Q: The target is methylmalonyl-CoA epimerase from Corynebacterium: MSNDVSGIEIPHEYVTCLDHVGIAVPDLDEAIEHYRSVYGWVCHHVEKNEEQGVAEAMIGPKNISEKEGMIQLLAPLSPDSTIGKFLDKKGPGIQQMCLRVNNLDALTEHIKAQGMRVLYPEAKIGTGGARINFVHPKDAGGVLLELTEPKK

The starting design is a 71-residue minibinder: DRIRELYDIHKEWKDYHGGFSALADYLKFYGFFGGSEEKLKAAMKEFRAYFAADREITFDEFKAIIEKYDQ

Backbone model:
């Protein structure tokens, strides 16, 4: 009989909102235009990440507030990039989800204590100086889960 | 053993966004190559060749690349 219920505090206060959903697409400009022409969404930011071999676009409604989540479009800079391989094996689709958090270190410690896998050994600096990490898809309901702590 | 730990992490994560490049973060974090950025880049170039070819690297091949630069 397993009845070990520890007094572990649940860190429900760490997650503040859904930051974005990342979608792998074959062509960034084509995907941006699709969302604009069909849904009236606009591109708020575009960036290349040569290290990761990816071109990214953050899209959403024109009047989106800073507390609302966006779609992140992810296009490969080359077919042998991680996103290129994702597209080859799985086709276009949701590649990741990102939760916005206010205390990445505390949350990742709690996540590891649950026996879940976190990617980086310490927080990595991402876009805009945000601190990020990832939870493995098998521990996150089948989707790669990003955690982002915005720069204060 | 640290090299086995890194191999297991790399194998588990390499196919997810950020996962391949995280090997560099681990090598830095554990102080491999004496902190040499030049050796780190060279090692990652060799690992990249396996990844780009979609070829599963074996533990022995993985260890050999690390030992080549970790002198």

How does it sit?

A: The structures and binding changes described here are all model predictions, not experimental observations. In the binder's first helix, Trp13 lies against target residues 117–119 and 134–136, while Glu12 pairs with the target's Arg117. The following loop reaches the target's Pro137, Gln52 and Leu119. The second helix covers target residues 119–122 and Lys124, and the third helix and its trailing loop approach the target's Asp80, Lys85 and Lys89.

Q: The first round mutates the binder's histidine 17 to phenylalanine, in the loop beside the target's Gln52, Val54 and Ile83. What happens?

A: It ranks higher and becomes the reference, the design that later mutations build on and are compared with. Phe17 keeps those neighbours, and the binder's Gly18 gains a backbone hydrogen bond to the target's Gln52. A nonpolar ring probably suits the valine and isoleucine better.

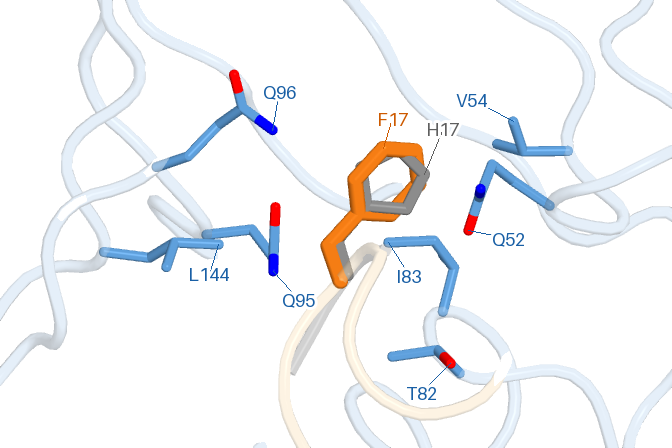
Histidine 17 (gray) to phenylalanine (orange), with target residues including Gln52, Val54 and Ile83 in blue. These views use one predicted model apiece and draw its polar contacts as dashes; only those that persist from model to model count as bonds in the text.

Q: What about aspartate 54 to methionine? This binder loop residue forms a salt bridge with the target's Lys89.

A: The modelled interaction gets weaker. Met54 rests against the target's Lys85, which apparently does not make up for the lost charge pair.

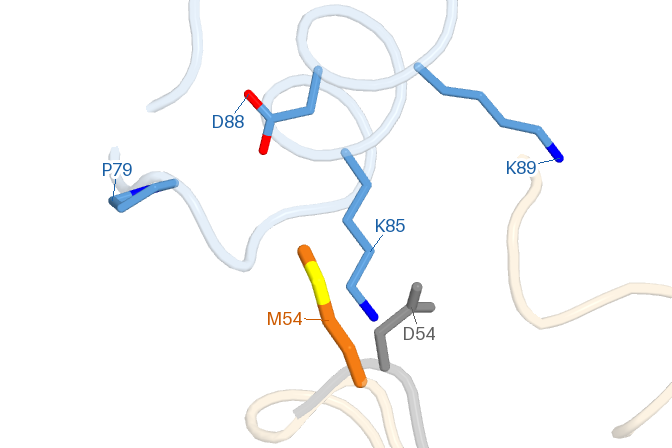
Aspartate 54 to methionine, near the target's Lys85 and Lys89.

Q: The binder's Tyr16 leans on the target's His136 and Pro137. How does tyrosine 16 to asparagine fare?

A: Predicted affinity decreases. Asn16 retains only Pro137, probably being too small to cover the histidine too. The binder's Phe17 also moves from its earlier partners to the target's Leu119 and Leu144.

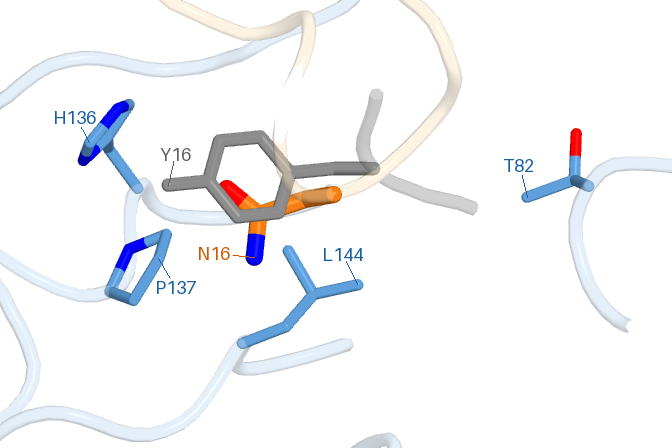
Tyrosine 16 to asparagine, near the target's His136 and Pro137.

Q: And aspartate 54 to tyrosine, at the binder position paired with the target's Lys89?

A: That is predicted to impair binding. Like methionine, tyrosine trades the salt bridge for contact with the target's Lys85, suggesting that bulk is a poor substitute for charge in this arrangement.

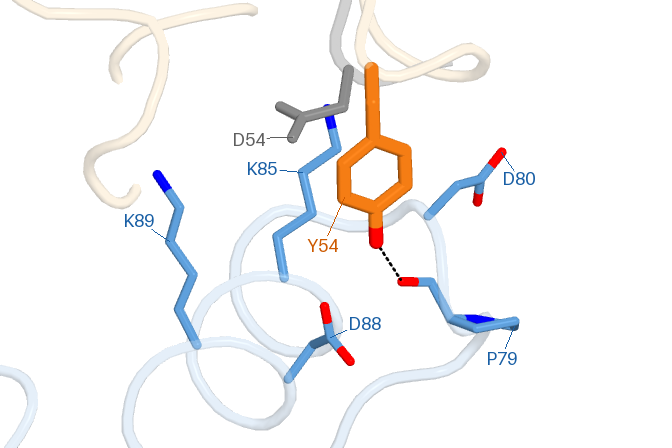
Aspartate 54 to tyrosine, near the target's Asp80, Lys85 and Lys89.

Q: The binder's Ala22 sits in the loop against the target's Leu119 and Tyr120. What does alanine 22 to phenylalanine do?

A: It ranks lower. The ring finds no new partners, and the binder's Phe17 again shifts to the target's Leu119 and Leu144. There may be too little room here for a large side chain.

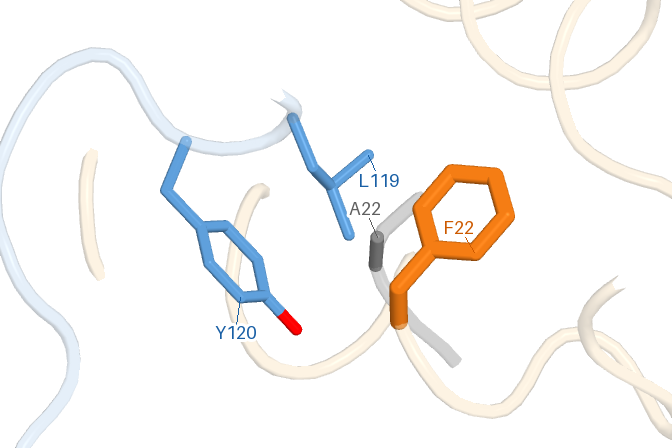
Alanine 22 to phenylalanine, beside the target's Leu119 and Tyr120.

Q: Next is aspartate 15 to serine, a binder loop position that only grazes the target's Thr82.

A: The mutation is predicted to be neutral and is not kept. Serine is equally peripheral, so there is probably little to gain or lose.

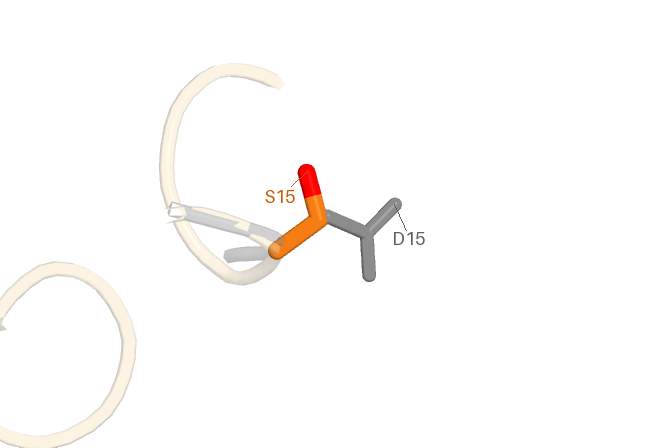
Aspartate 15 to serine, with no target residue near enough to be drawn.

Q: What of phenylalanine 17 to leucine? The binder's ring currently touches the target's Gln52, Val54 and Ile83.

A: Predicted affinity is about the same, and phenylalanine stays. Leu17 keeps the target's Ile83 and reaches Leu74 in place of the others. Nonpolar character may matter more here than aromaticity.

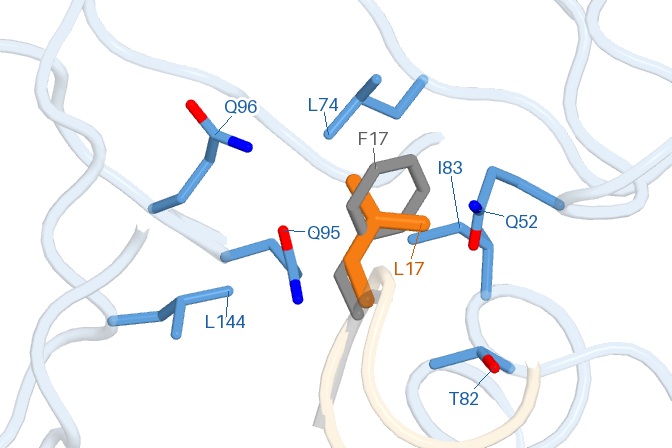
Phenylalanine 17 to leucine, near the target's Gln52, Leu74 and Ile83.

Q: In the binder's second helix, Tyr26 hydrogen-bonds to the backbone of the target's Leu119 and lies against that residue and Pro121. How about tyrosine 26 to methionine?

A: This is predicted to be deleterious. Met26 holds only Pro121. Losing the hydroxyl and ring seems to outweigh a new hydrogen bond between the binder's Asp25 and the target's Tyr120.

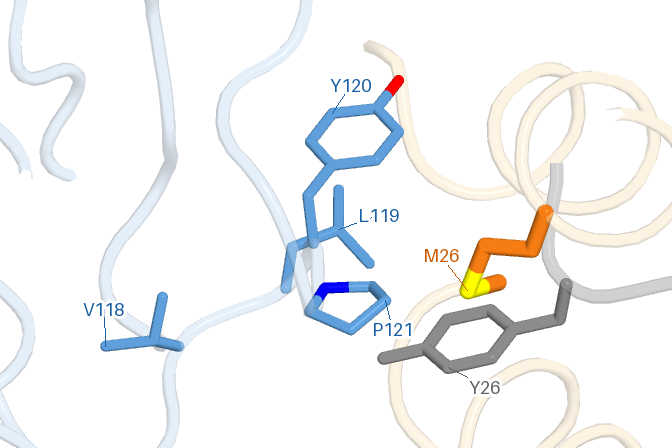
Tyrosine 26 to methionine, near the target's Leu119, Tyr120 and Pro121.

Q: The binder's Ser21 touches the target's Glu51 and hydrogen-bonds to Gln52. What comes of serine 21 to proline?

A: It is predicted to improve binding and joins Phe17 in the reference. Pro21 settles against the target's Leu119, the binder's Phe17 moves to Leu119 and Leu144, and its Gly18 makes a backbone hydrogen bond to the target's Thr82. Proline may stiffen the loop in a favorable shape. The Phe17 shift alone is unlikely to explain the gain, since it also accompanies Asn16 and Phe22.

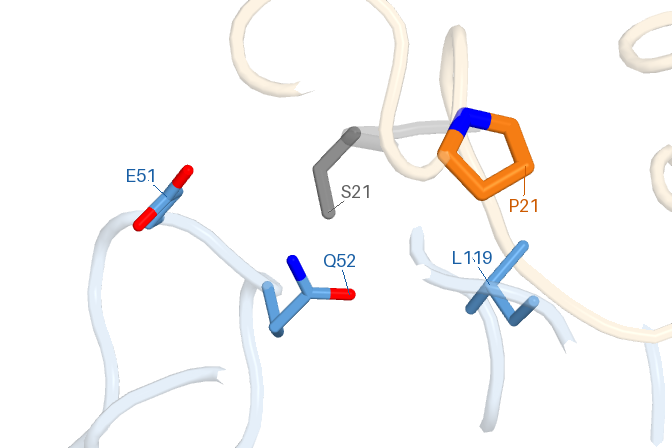
Serine 21 to proline, near the target's Glu51, Gln52 and Leu119.

Q: The binder's Phe17 now sits among the target's Leu119, Phe134 and Leu144. What does phenylalanine 17 to tyrosine bring?

A: Predicted affinity decreases sharply. Tyr17 keeps both leucines but loses Phe134. It touches the target's Thr82 and forms a backbone hydrogen bond to it, while the binder's Gly18 loses its own. A hydroxyl is probably hard to accommodate in this nonpolar patch.

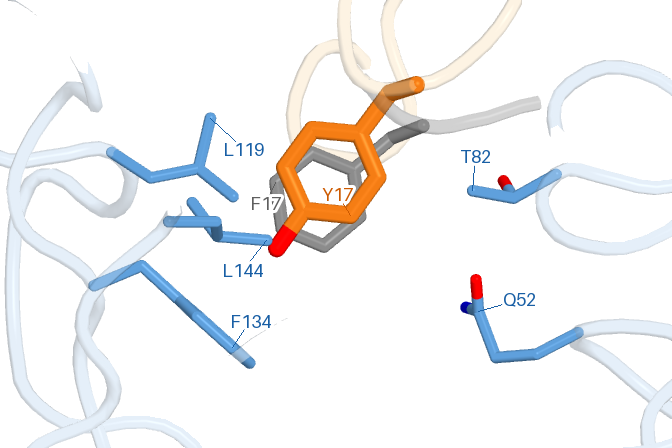
Phenylalanine 17 to tyrosine, near the target's Thr82, Leu119, Phe134 and Leu144.

Q: And proline 21 to leucine, where the binder meets the target's Leu119?

A: It ranks far lower. Leucine touches the same residue, so the contacts do not explain the drop. It would fit with proline's value lying in backbone restraint.

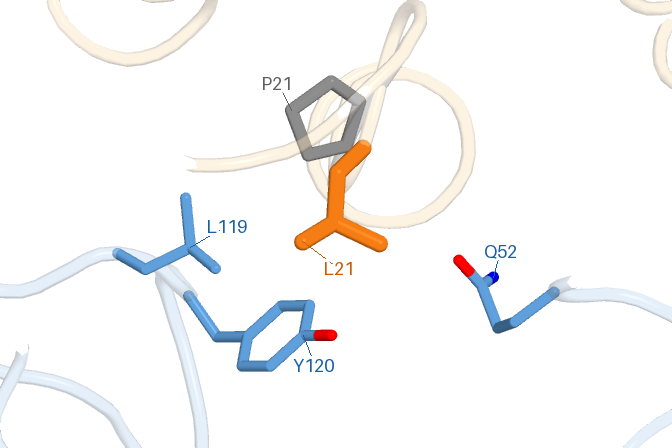
Proline 21 to leucine, near the target's Gln52, Leu119 and Tyr120.

Q: In this reference, the binder's Asp54 lies near the like-charged Asp80 of the target. What about aspartate 54 to histidine?

A: The modelled interaction is essentially unchanged, so aspartate remains. His54 makes no lasting target contact. Unlike the earlier mutations here, this one has no salt bridge to lose, which may be why it costs nothing.

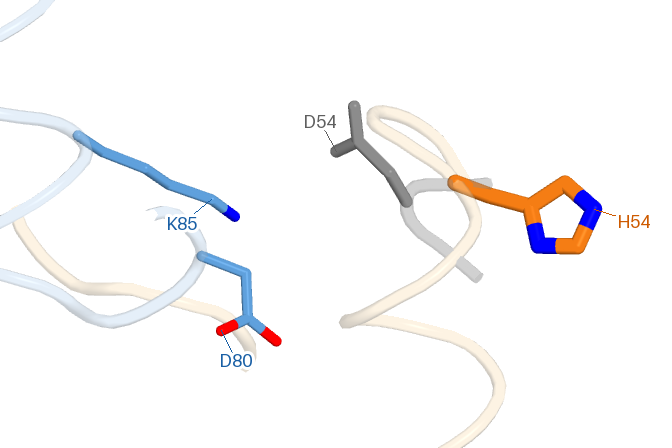
Aspartate 54 to histidine, near the target's Asp80 and Lys85.

Q: How does tyrosine 26 to phenylalanine compare? The binder's tyrosine bonds to the backbone of the target's Leu119 and touches Pro121.

A: The modelled interaction gets much weaker. Phe26 contacts the target's Leu119, Tyr120 and Pro121 but cannot make the hydrogen bond, and the binder's Glu12 and Asp25 lose some packing. Together with the methionine result, this points to the hydroxyl as the important feature.

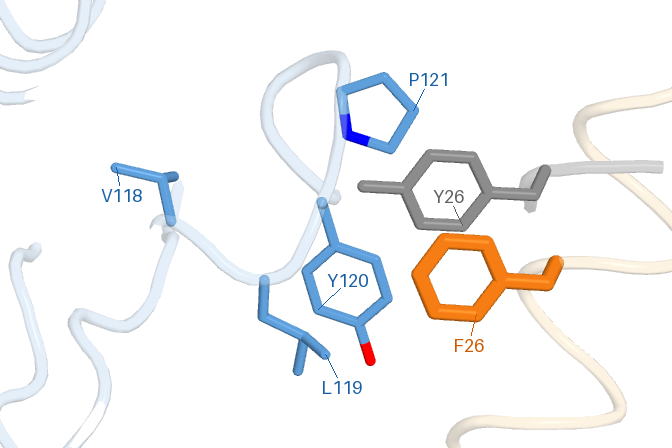
Tyrosine 26 to phenylalanine, near the target's Leu119, Tyr120 and Pro121.

Q: The binder's Glu12 lies along the target's Arg117 and His136, with a salt bridge to the former and a backbone hydrogen bond to the latter. What happens with glutamate 12 to aspartate?

A: It is predicted to be strongly deleterious. Both polar links survive, but the packing goes. The binder's Trp13 also loses the target's Val118, and Phe17 returns to its earlier site. The shorter side chain may keep its salt bridge only by pulling the helix out of position.

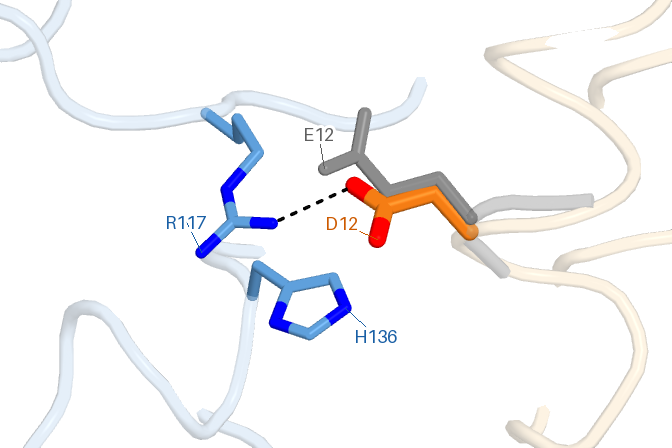
Glutamate 12 to aspartate, beside the target's Arg117 and His136.

Q: What about phenylalanine 17 to tryptophan, where the binder touches the target's Leu119, Phe134 and Leu144?

A: That ranks much lower. Trp17 leaves Leu119 and spreads to the target's Gln52, Val54 and Ile83, while the binder's Gly18 loses its bond to the target's Thr82. Despite touching more, the larger ring probably distorts the loop.

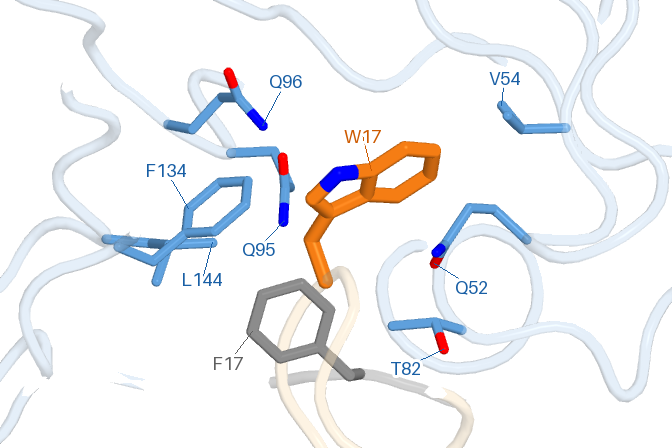
Phenylalanine 17 to tryptophan, near the target's Gln52, Val54, Phe134 and Leu144.

Q: The binder's Tyr16 still covers the target's His136 and Pro137. How does tyrosine 16 to alanine do?

A: It is predicted to impair binding. Ala16 reaches only Pro137, and nearby backbone hydrogen bonds rearrange, with the binder's Gly18 switching from the target's Thr82 to Lys85. As with asparagine, uncovering His136 is a likely cost.

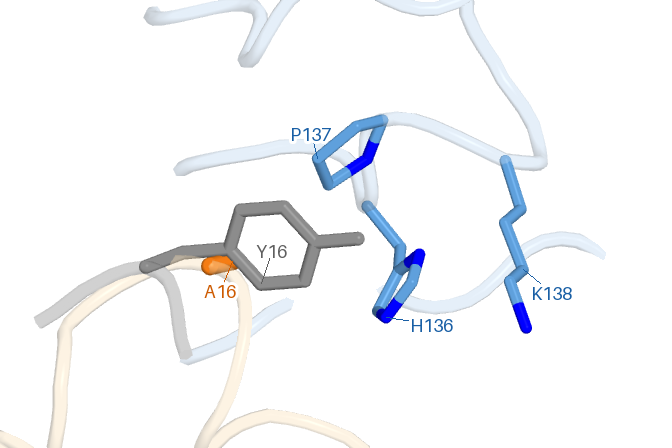
Tyrosine 16 to alanine, near the target's His136, Pro137 and Lys138.

Q: And tyrosine 16 to glutamine, at that same binder position against the target's His136 and Pro137?

A: Predicted affinity decreases. Gln16 also misses His136, the binder's Gly18 makes the same switch, and its Phe17 loses the target's Phe134. A longer polar chain apparently cannot replace the broad ring.

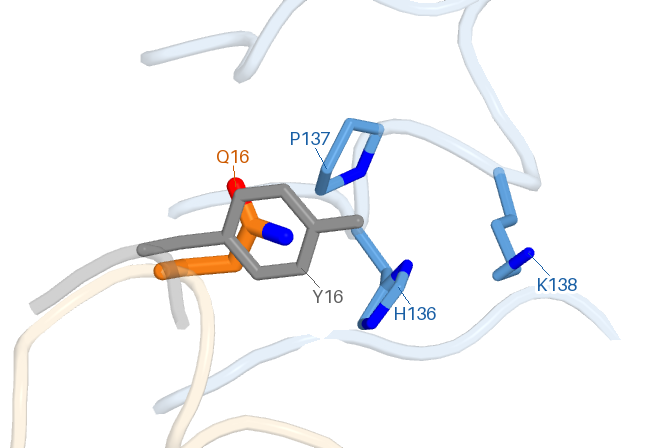
Tyrosine 16 to glutamine, near the target's His136, Pro137 and Lys138.

Q: Which design comes out best overall?

A: The one combining histidine 17 to phenylalanine with serine 21 to proline. It ranks far higher than the start, and its interface is predicted with confidence.

Its sequence is: DRIRELYDIHKEWKDYFGGFPALADYLKFYGFFGGSEEKLKAAMKEFRAYFAADREITFDEFKAIIEKYDQ

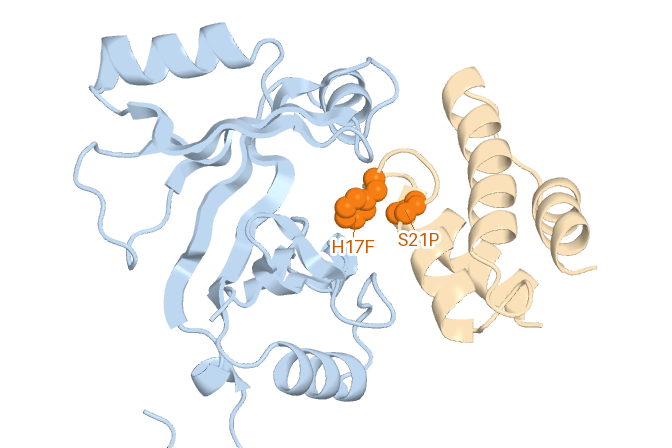
The final complex, with the target pale blue, the binder pale orange and the mutated side chains as orange spheres.

Q: What does this target want from a binder?

A: The predictions favor nonpolar coverage of the target's Leu119, Phe134 and Leu144, flanked by well-placed polar anchors. On the binder, that means a moderately sized nonpolar side chain at 17, proline at 21 and a small residue at 22. They also favor glutamate at 12 for the target's Arg117, tyrosine at 16 over His136 and Pro137, and tyrosine at 26 for the Leu119 backbone. The binder's Trp13, Asp25 and Phe29 contribute further contacts but are untested. Position 54 seems to prefer its charge when a target lysine is paired with it. Position 15 tolerates serine in an earlier reference, though Asp15 reaches the target's Lys89 in the final model.

The predictions disfavor shortening the binder's Glu12, removing the ring at 16 or the hydroxyl at 26, replacing Pro21 with leucine, and adding bulk at 17 or 22.